# A two-helix minibinder against a MerR family regulator

Our target is a MerR family transcriptional regulator from the Bacteroidota/Chlorobiota group, possibly just one domain of it: MKKLYYSIGEICKMTGIEAHVLRYWETVFPQLSPMKGKSGARRYKEADIALILELQDLIHHKGYSTQGALKVLEKKASTPGEHQPDAKETLSGDLKRELLEIRETLSVIYQKL

We start from this 78-residue minibinder: GAEPRPGDSPRLRVYRRILRRHQRRAERILRELAELEREFAENPDAHEEARARRALKEAARAEIESIDSAVELMEALQ

Predicted structure:
Amino acid sequence: MKKLYYSIGEICKMTGIEAHVLRYWETVFPQLSPMKGKSGARRYKEADIALILELQDLIHHKGYSTQGALKVLEKKASTPGEHQPDAKETLSGDLKRELLEIRETLSVIYQKL
Amino acid sequence: GAEPRPGDSPRLRVYRRILRRHQRRAERILRELAELEREFAENPDAHEEARARRALKEAARAEIESIDSAVELMEALQ
Repeated sequence: MKKLYYSIGEICKMTGIEAHVLRYWETVFPQLSPMKGKSGARRYKEADIALILELQDLIHHKGYSTQGALKVLEKKASTPGEHQPDAKETLSGDLKRELLEIRETLSVIYQKL
Repeated sequence: GAEPRPGDSPRLRVYRRILRRHQRRAERILRELAELEREFAENPDAHEEARARRALKEAARAEIESIDSAVELMEALQ
């Protein structure tokens, strides 16, 4: 799917992150700067979503401070090529497949209920 | 799959977290279904069983939609 922009509500649904947390992160992390539309509604791009997910992992799951998370983001931007893209693509496909298997199990249950 | 591994990129760790979250939610739904079936096998109550099944059906539907959204996100970020 090739959606250009996501609303803050769509991001919250996808990630489980509350809107007030996203708005706070925008004030702290200059890298997270979604456009605002005519109504003032935030418009998130695909790159913003990737950043939001990384921040969730760093801050909420790994316990980084906002300053620590900022340093991680700055280091990643300086050396984007150190990661193994081919291996990541293969492993990412495996994770998507596992998620789809869960979906299928739930679909069977849904039909029986 | 869902458990963190040394050397994973930040994005891959996030994807594993997403998978682990949905695994836990699905396991809860399966557990609740088993409990529902056990409870009403011992104490049949058609009205209450129908109500409980309908609630669990809605939970399953909501989780399927959440998984669909997560898959779309992962595809958009690839």

## The site

The binder lays two helices along the target's C-terminal helix, a largely hydrophobic stripe running from L91 to the terminal L113. It also reaches a second target patch that includes M14, I49 and L53. All the structures here are computed, and so is every verdict on whether a swap strengthens, weakens or preserves binding; nothing is measured.

At each step we swap binder residues and compare the result with the reference, our best design so far.

## Around the target's L53 and L95

We begin with V14->F and R53->K. In this binder, the pair is predicted to boost binding, and it becomes the reference. The binder's F14 rests against the target's L53, as valine did, but offers a broader nonpolar surface. The binder's K53 stays beside the target's L113 and gives up arginine's hydrogen bond to the K112 backbone. The ring is a plausible source of the gain, though we cannot separate the swaps.

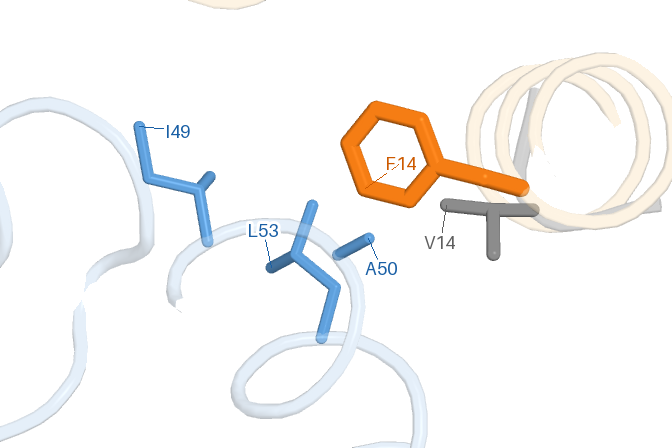
V14->F near the target's I49, A50 and L53, with the old binder laid onto the new pose, the old side chain gray, the new one orange and target residues blue. Throughout, dashed lines are the polar contacts of just the one model drawn; the text follows the consensus of the predictions, so the two can differ.

Next come L12->I, I18->L and S69->E. The expected effect on affinity is beneficial, and we keep all three. The binder's I12 retains the target's L91 and S92 and adds L95. Its L18 only grazes the target's M14, while E69 forms a salt bridge with the target's K13 where serine hardly made contact. The binder's F14 and R21 now also reach the target's M14, so the benefit may be shared.

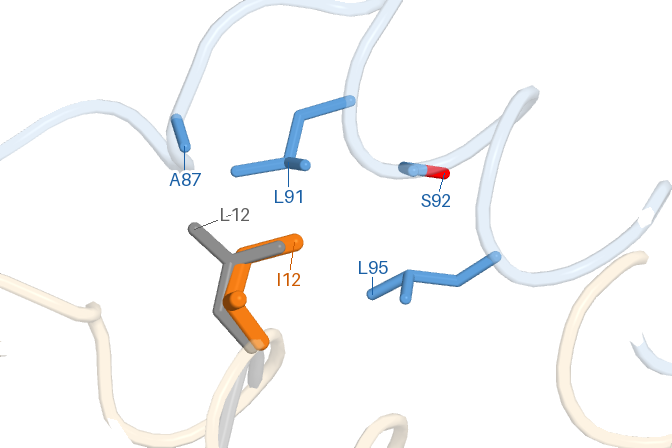
L12->I among the target's A87, L91, S92 and L95, with the old binder laid onto the new pose.

## The target's N-terminal region and the flanks of the site

Now a single swap, A76->L. This variant's modelled engagement with the target intensifies, making it the reference. Alanine touched the target's Y6; leucine spans K2, Y6 and E46. Lysine and glutamate carry nonpolar carbons behind their charged tips, and leucine probably nestles against those and the tyrosine ring. Here the credit belongs to one position.

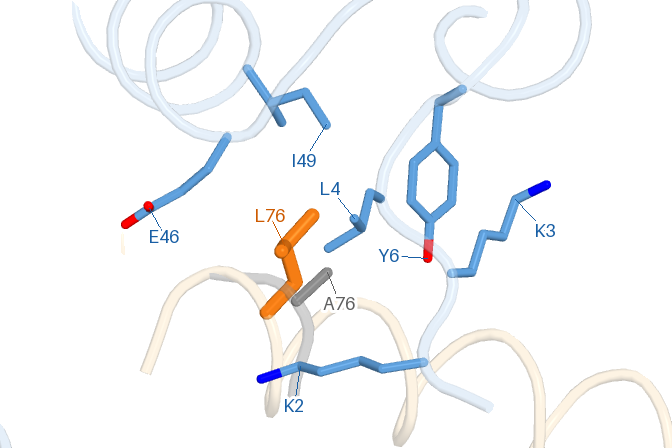
A76->L beside the target's K2, Y6, E46 and I49.

Take I12->Q with L18->F. In this binder, they are predicted to reduce binding sharply, so the reference stands. The binder's polar Q12 keeps the target's L91 but lets go of S92 and L95. Leucine at position 18 had settled against the target's M14, whereas phenylalanine only brushes it. The binder's R21 also loses its hydrogen bonds to the target backbone, suggesting a poorer fit on both patches.

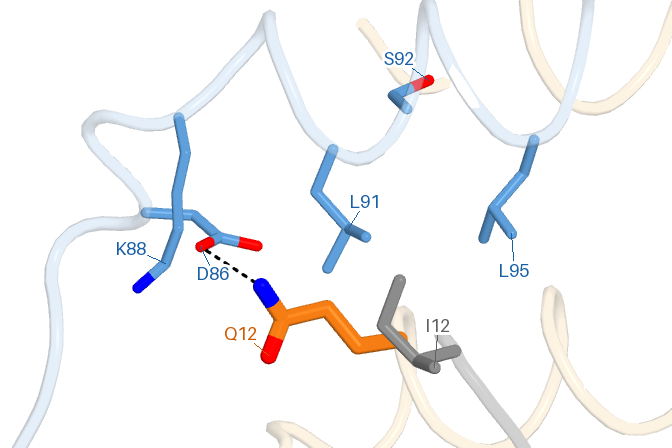
I12->Q near the target's L91, S92 and L95.

Then R21->I and L56->F. The expected effect on affinity is strongly detrimental, and we keep neither. The binder's R21 donated hydrogen bonds to the backbone of the target's K13 and M14, which an isoleucine side chain cannot do. Its F56 only skims the target's L113, where leucine sat snugly. Either loss could matter, and the binder's R17 also parts from the target's Q56 and H61.

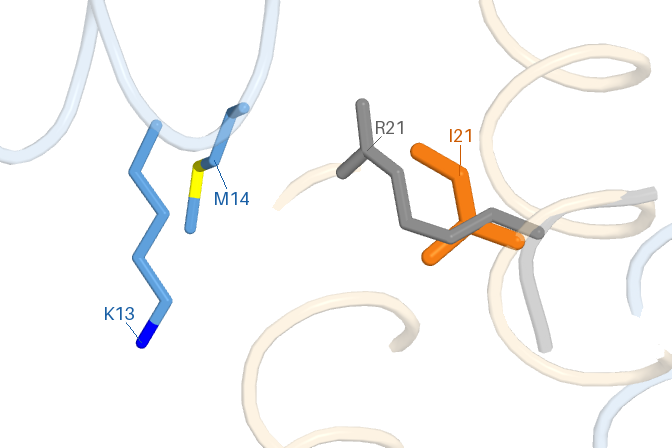
R21->I beside the target's K13 and M14.

Our next step combines L18->D, A60->S and I64->V. The variant's modelled engagement fades markedly, and we set it aside. The binder's D18 abandons the target's M14, as one might expect of a charge offered to a nonpolar side chain. Its smaller V64 keeps the target's R103 and L106 but loses S107. S60 moves into contact with the target's Y110, apparently too little to compensate.

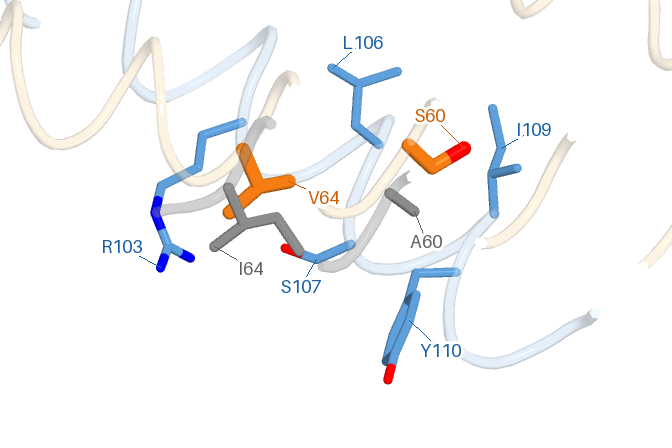
I64->V and A60->S by the target's R103, L106, S107 and Y110.

## The two ends of the binder

Consider G1->S, R13->A and E72->D. In this binder, the trio is predicted to boost binding, and it becomes the reference. Binder position 1 keeps its backbone hydrogen bond to the target's E98. The binder's A13 gives up arginine's salt bridge with the target's D57 and its contact with H61, but also removes a positive charge near K62. D72 leaves the target's K3 and just brushes Y6. Relief of repulsion may help, but the contacts do not really explain this gain.

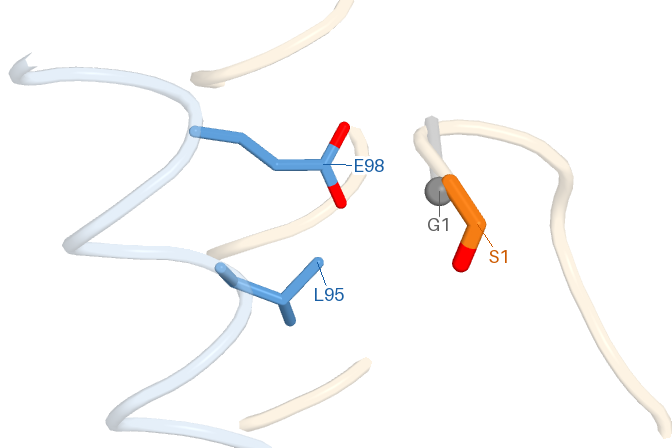
G1->S near the target's L95 and E98.

Now S9->T with L76->A. The expected effect on affinity is detrimental, so the reference stays. The binder's T9 adds only a glancing touch on the target's K88. Alanine at position 76 keeps the target's Y6 but loses K2 and E46. This mirrors the earlier single swap, making the missing leucine the likely cause.

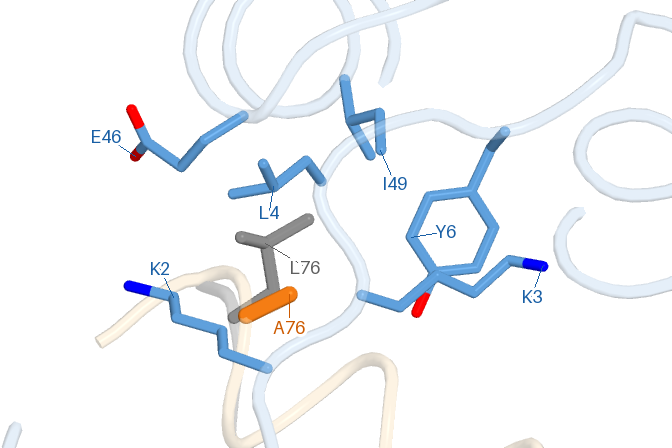
L76->A beside the target's K2, Y6 and E46.

We turn to R16->K, E63->Y and L76->R. This variant's modelled engagement fades steeply, and it is dropped. The binder's K16 still lies against the target's L95, while Y63 largely loses the contact glutamate had with L106. R76 trades the target's K2 for K3, hydrogen-bonds to that residue's backbone and forms a salt bridge with E46. Attractive polar contacts need not mean a better design, though we cannot blame arginine alone.

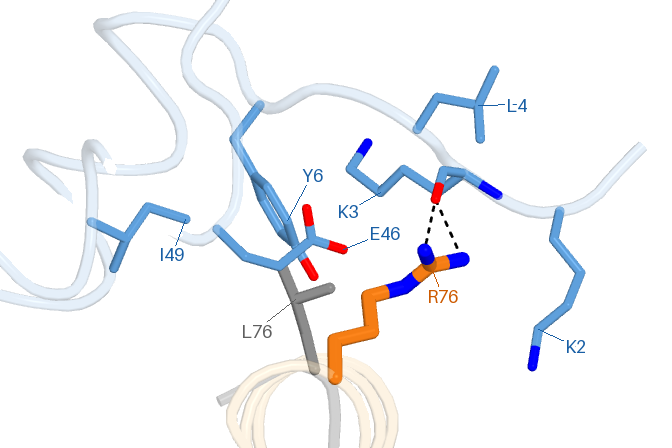
L76->R among the target's K2, K3, Y6 and E46.

Next are R11->N, L56->M and L76->H. In this binder, they are predicted to reduce binding substantially, and none is kept. The binder's N11 loses a faint contact with the target's L53, and M56 loosens its hold on L113. H76 makes no lasting contact where leucine bridged the target's K2, Y6 and E46. Weaker packing at both ends of the second helix may account for the result.

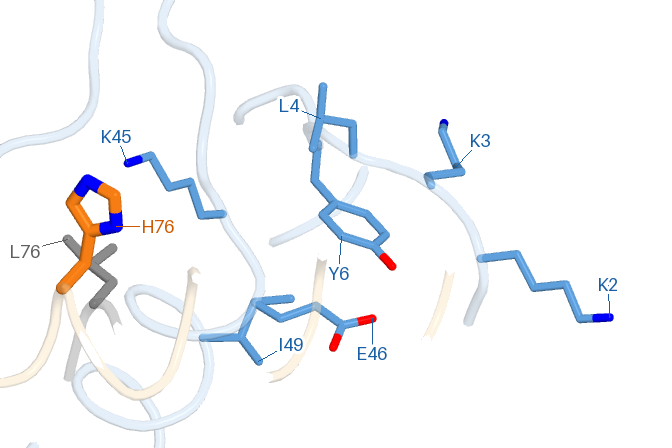
L76->H near the target's K2, Y6 and E46.

Here is L77->E on its own. The expected effect on affinity is severely detrimental, so leucine stays. It rested against the target's I49, whereas glutamate finds no stable partner. A carboxylate probably suits this hydrophobic spot poorly. Farther away, the binder's Y15 leaves the target's S92, and its R17 loses hydrogen bonds to Q56 and H61, hinting that the whole binder shifts.

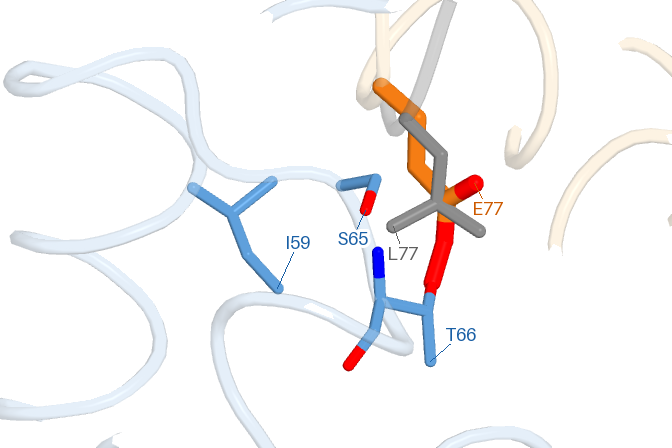
L77->E with the target's I59, S65 and T66, the old binder laid onto the new pose.

## Along both helices

Now A26->E and L73->F. The variant's modelled engagement remains about steady, and we stay with the reference. The binder's E26 contacts the target's I102 in place of L106. F73 preserves the backbone hydrogen bond to the target's Y6 and the packing against Y6, M14 and I49, and it adds I11. The pocket seems to have room for a ring, although the two swaps could be offsetting each other.

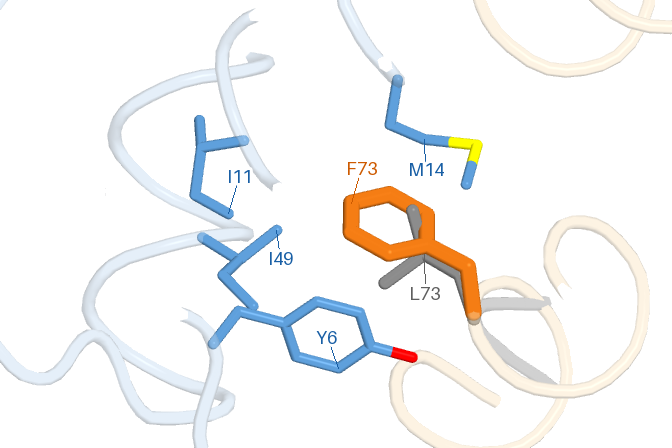
L73->F among the target's Y6, I11, M14 and I49.

Take I67->T, E69->S and L76->A together. In this binder, they are predicted to reduce binding greatly, and we discard them. The binder's I67 covered the target's L99, I102 and R103; the smaller, more polar threonine reaches only L99. S69 forfeits the salt bridge with the target's K13, and A76 retains only K2. The drop exceeds that of the earlier alanine-containing pair, suggesting that the losses accumulate.

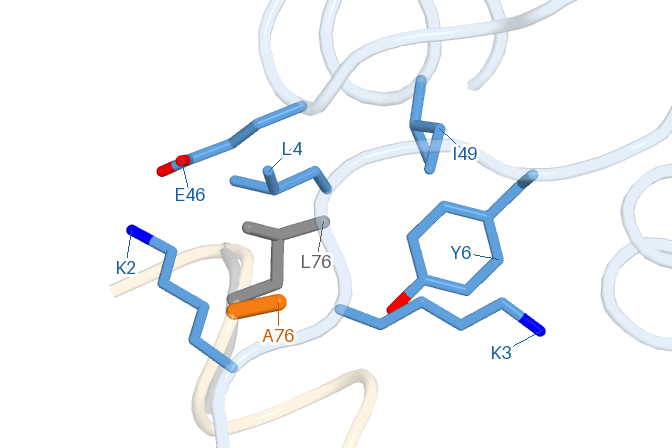
L76->A near the target's K2, Y6 and E46.

Then L33->A, E69->R and L76->A. The expected effect on affinity is heavily detrimental, leaving the reference unchanged. The binder's A33 scarcely reaches the target's I109, and A76 only grazes Y6 and E46. R69 loses the salt bridge with the target's K13, replacing an opposite charge with a like one. Each swap plausibly contributes.

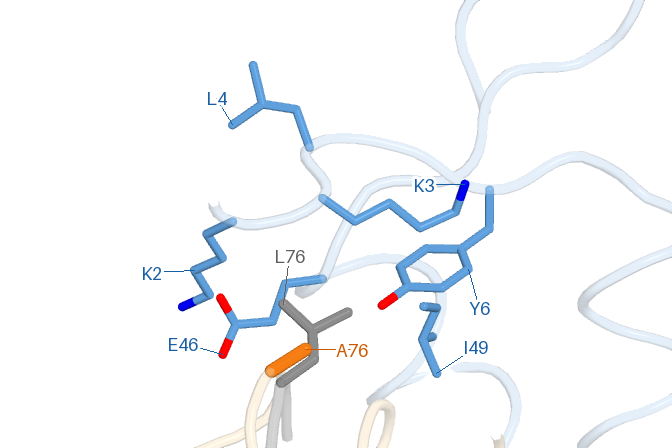
L76->A with the target's K2, K3, Y6 and E46.

We move to K57->Y and E75->W. This variant's modelled engagement fades sharply, and neither swap is retained. The binder's Y57 touches the target's I109 and L113 but loses Y110, including lysine's hydrogen bond to its backbone. W75 leans against the target's K96 where glutamate formed a salt bridge. The binder's K53 and L56 also leave the target's L113, so the added bulk seems a poor exchange.

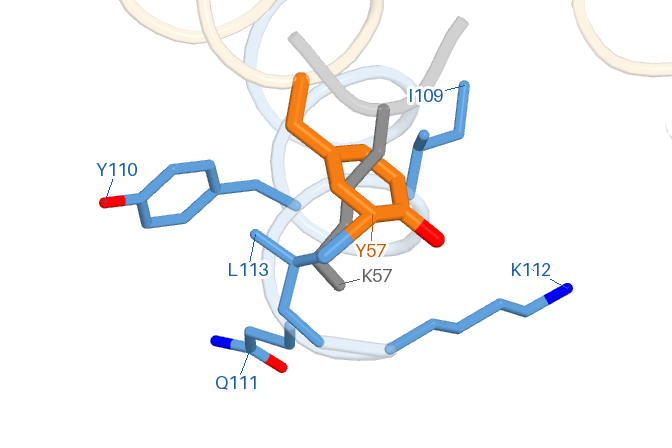
K57->Y beside the target's I109, Y110 and L113.

Consider F14->V with R21->L. In this binder, the pair is predicted to reduce binding steeply, so the reference holds. The binder's F14 spanned the target's M14, T15 and L53, whereas valine meets only A50. Its L21 touches the target's T15 but cannot replace arginine's hydrogen bonds to the backbone. This fits the earlier steps at both positions without isolating either.

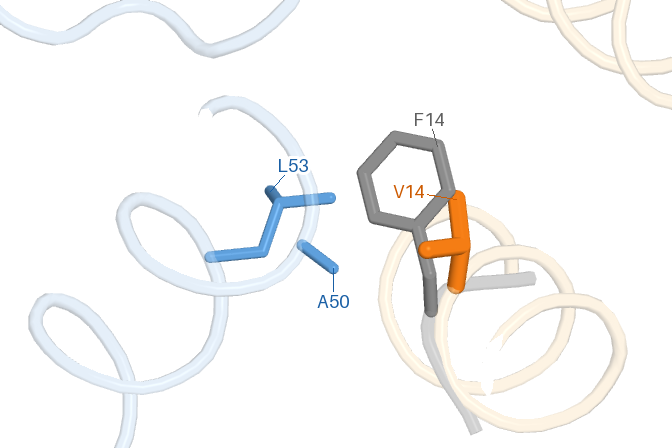
F14->V near the target's A50 and L53, with the old binder laid onto the new pose.

Now S1->L, R11->S and Y15->D. The expected effect on affinity is strongly detrimental, and we keep none. The binder's L1 exchanges a backbone hydrogen bond to the target's E98 for packing against D94, L95 and E98. S11 loses a slight touch on the target's L53. The binder's D15 hydrogen-bonds to the target's S92 but brings a charge against L95. That mismatch may be costly, as may the binder's F14 slipping off the target's M14 and T15.

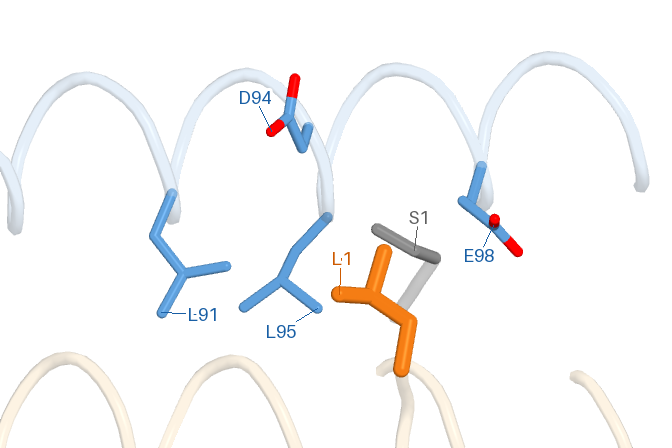
S1->L beside the target's D94, L95 and E98.

## The whole interface

Our best design is the reference established by G1->S, R13->A and E72->D: SAEPRPGDSPRIAFYRRLLRRHQRRAERILRELAELEREFAENPDAHEEARAKRALKEAARAEIESIDEAVDLMELLQ

It also carries V14->F, R53->K, L12->I, I18->L, S69->E and A76->L. It is predicted to bind far better than the start, and its interface is modelled with confidence.

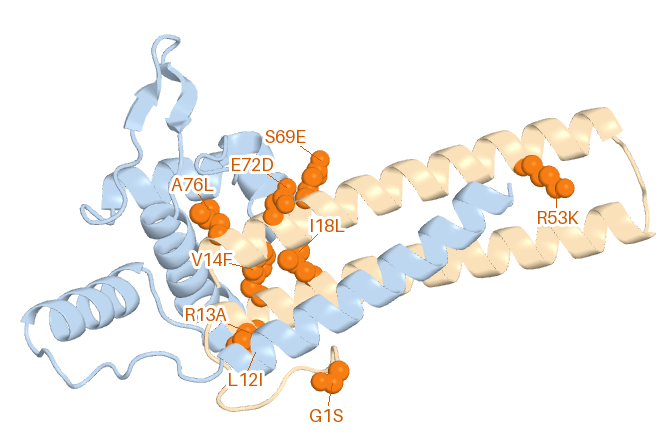
The final complex, with the target pale blue, the binder pale orange and side chains that differ from the start as orange spheres.

So what does this target want? Along its C-terminal helix, the predictions favor continuous hydrophobic cover from the binder's I12, L19, L30, L33, L56, I64, I67 and V71, though none was tested alone. On the second patch, they favor the binder's F14 and L18 against the target's M14, with leucine or perhaps phenylalanine at binder position 73. The clearest evidence is for the binder's L76, against the target's K2, Y6 and E46, and its L77, against I49.

Around that core, the favored designs pair the binder's E69, D68 and E75 with the target's K13, R103 and K96, respectively. They also offer the binder's R21 and K57 as hydrogen-bond donors to the target backbone.

The predictions argue against putting charges on hydrophobic spots, shrinking well-seated side chains, or trading those polar partners for bulk. And a new salt bridge or hydrogen bond is no guarantee of improvement when packing elsewhere gives way.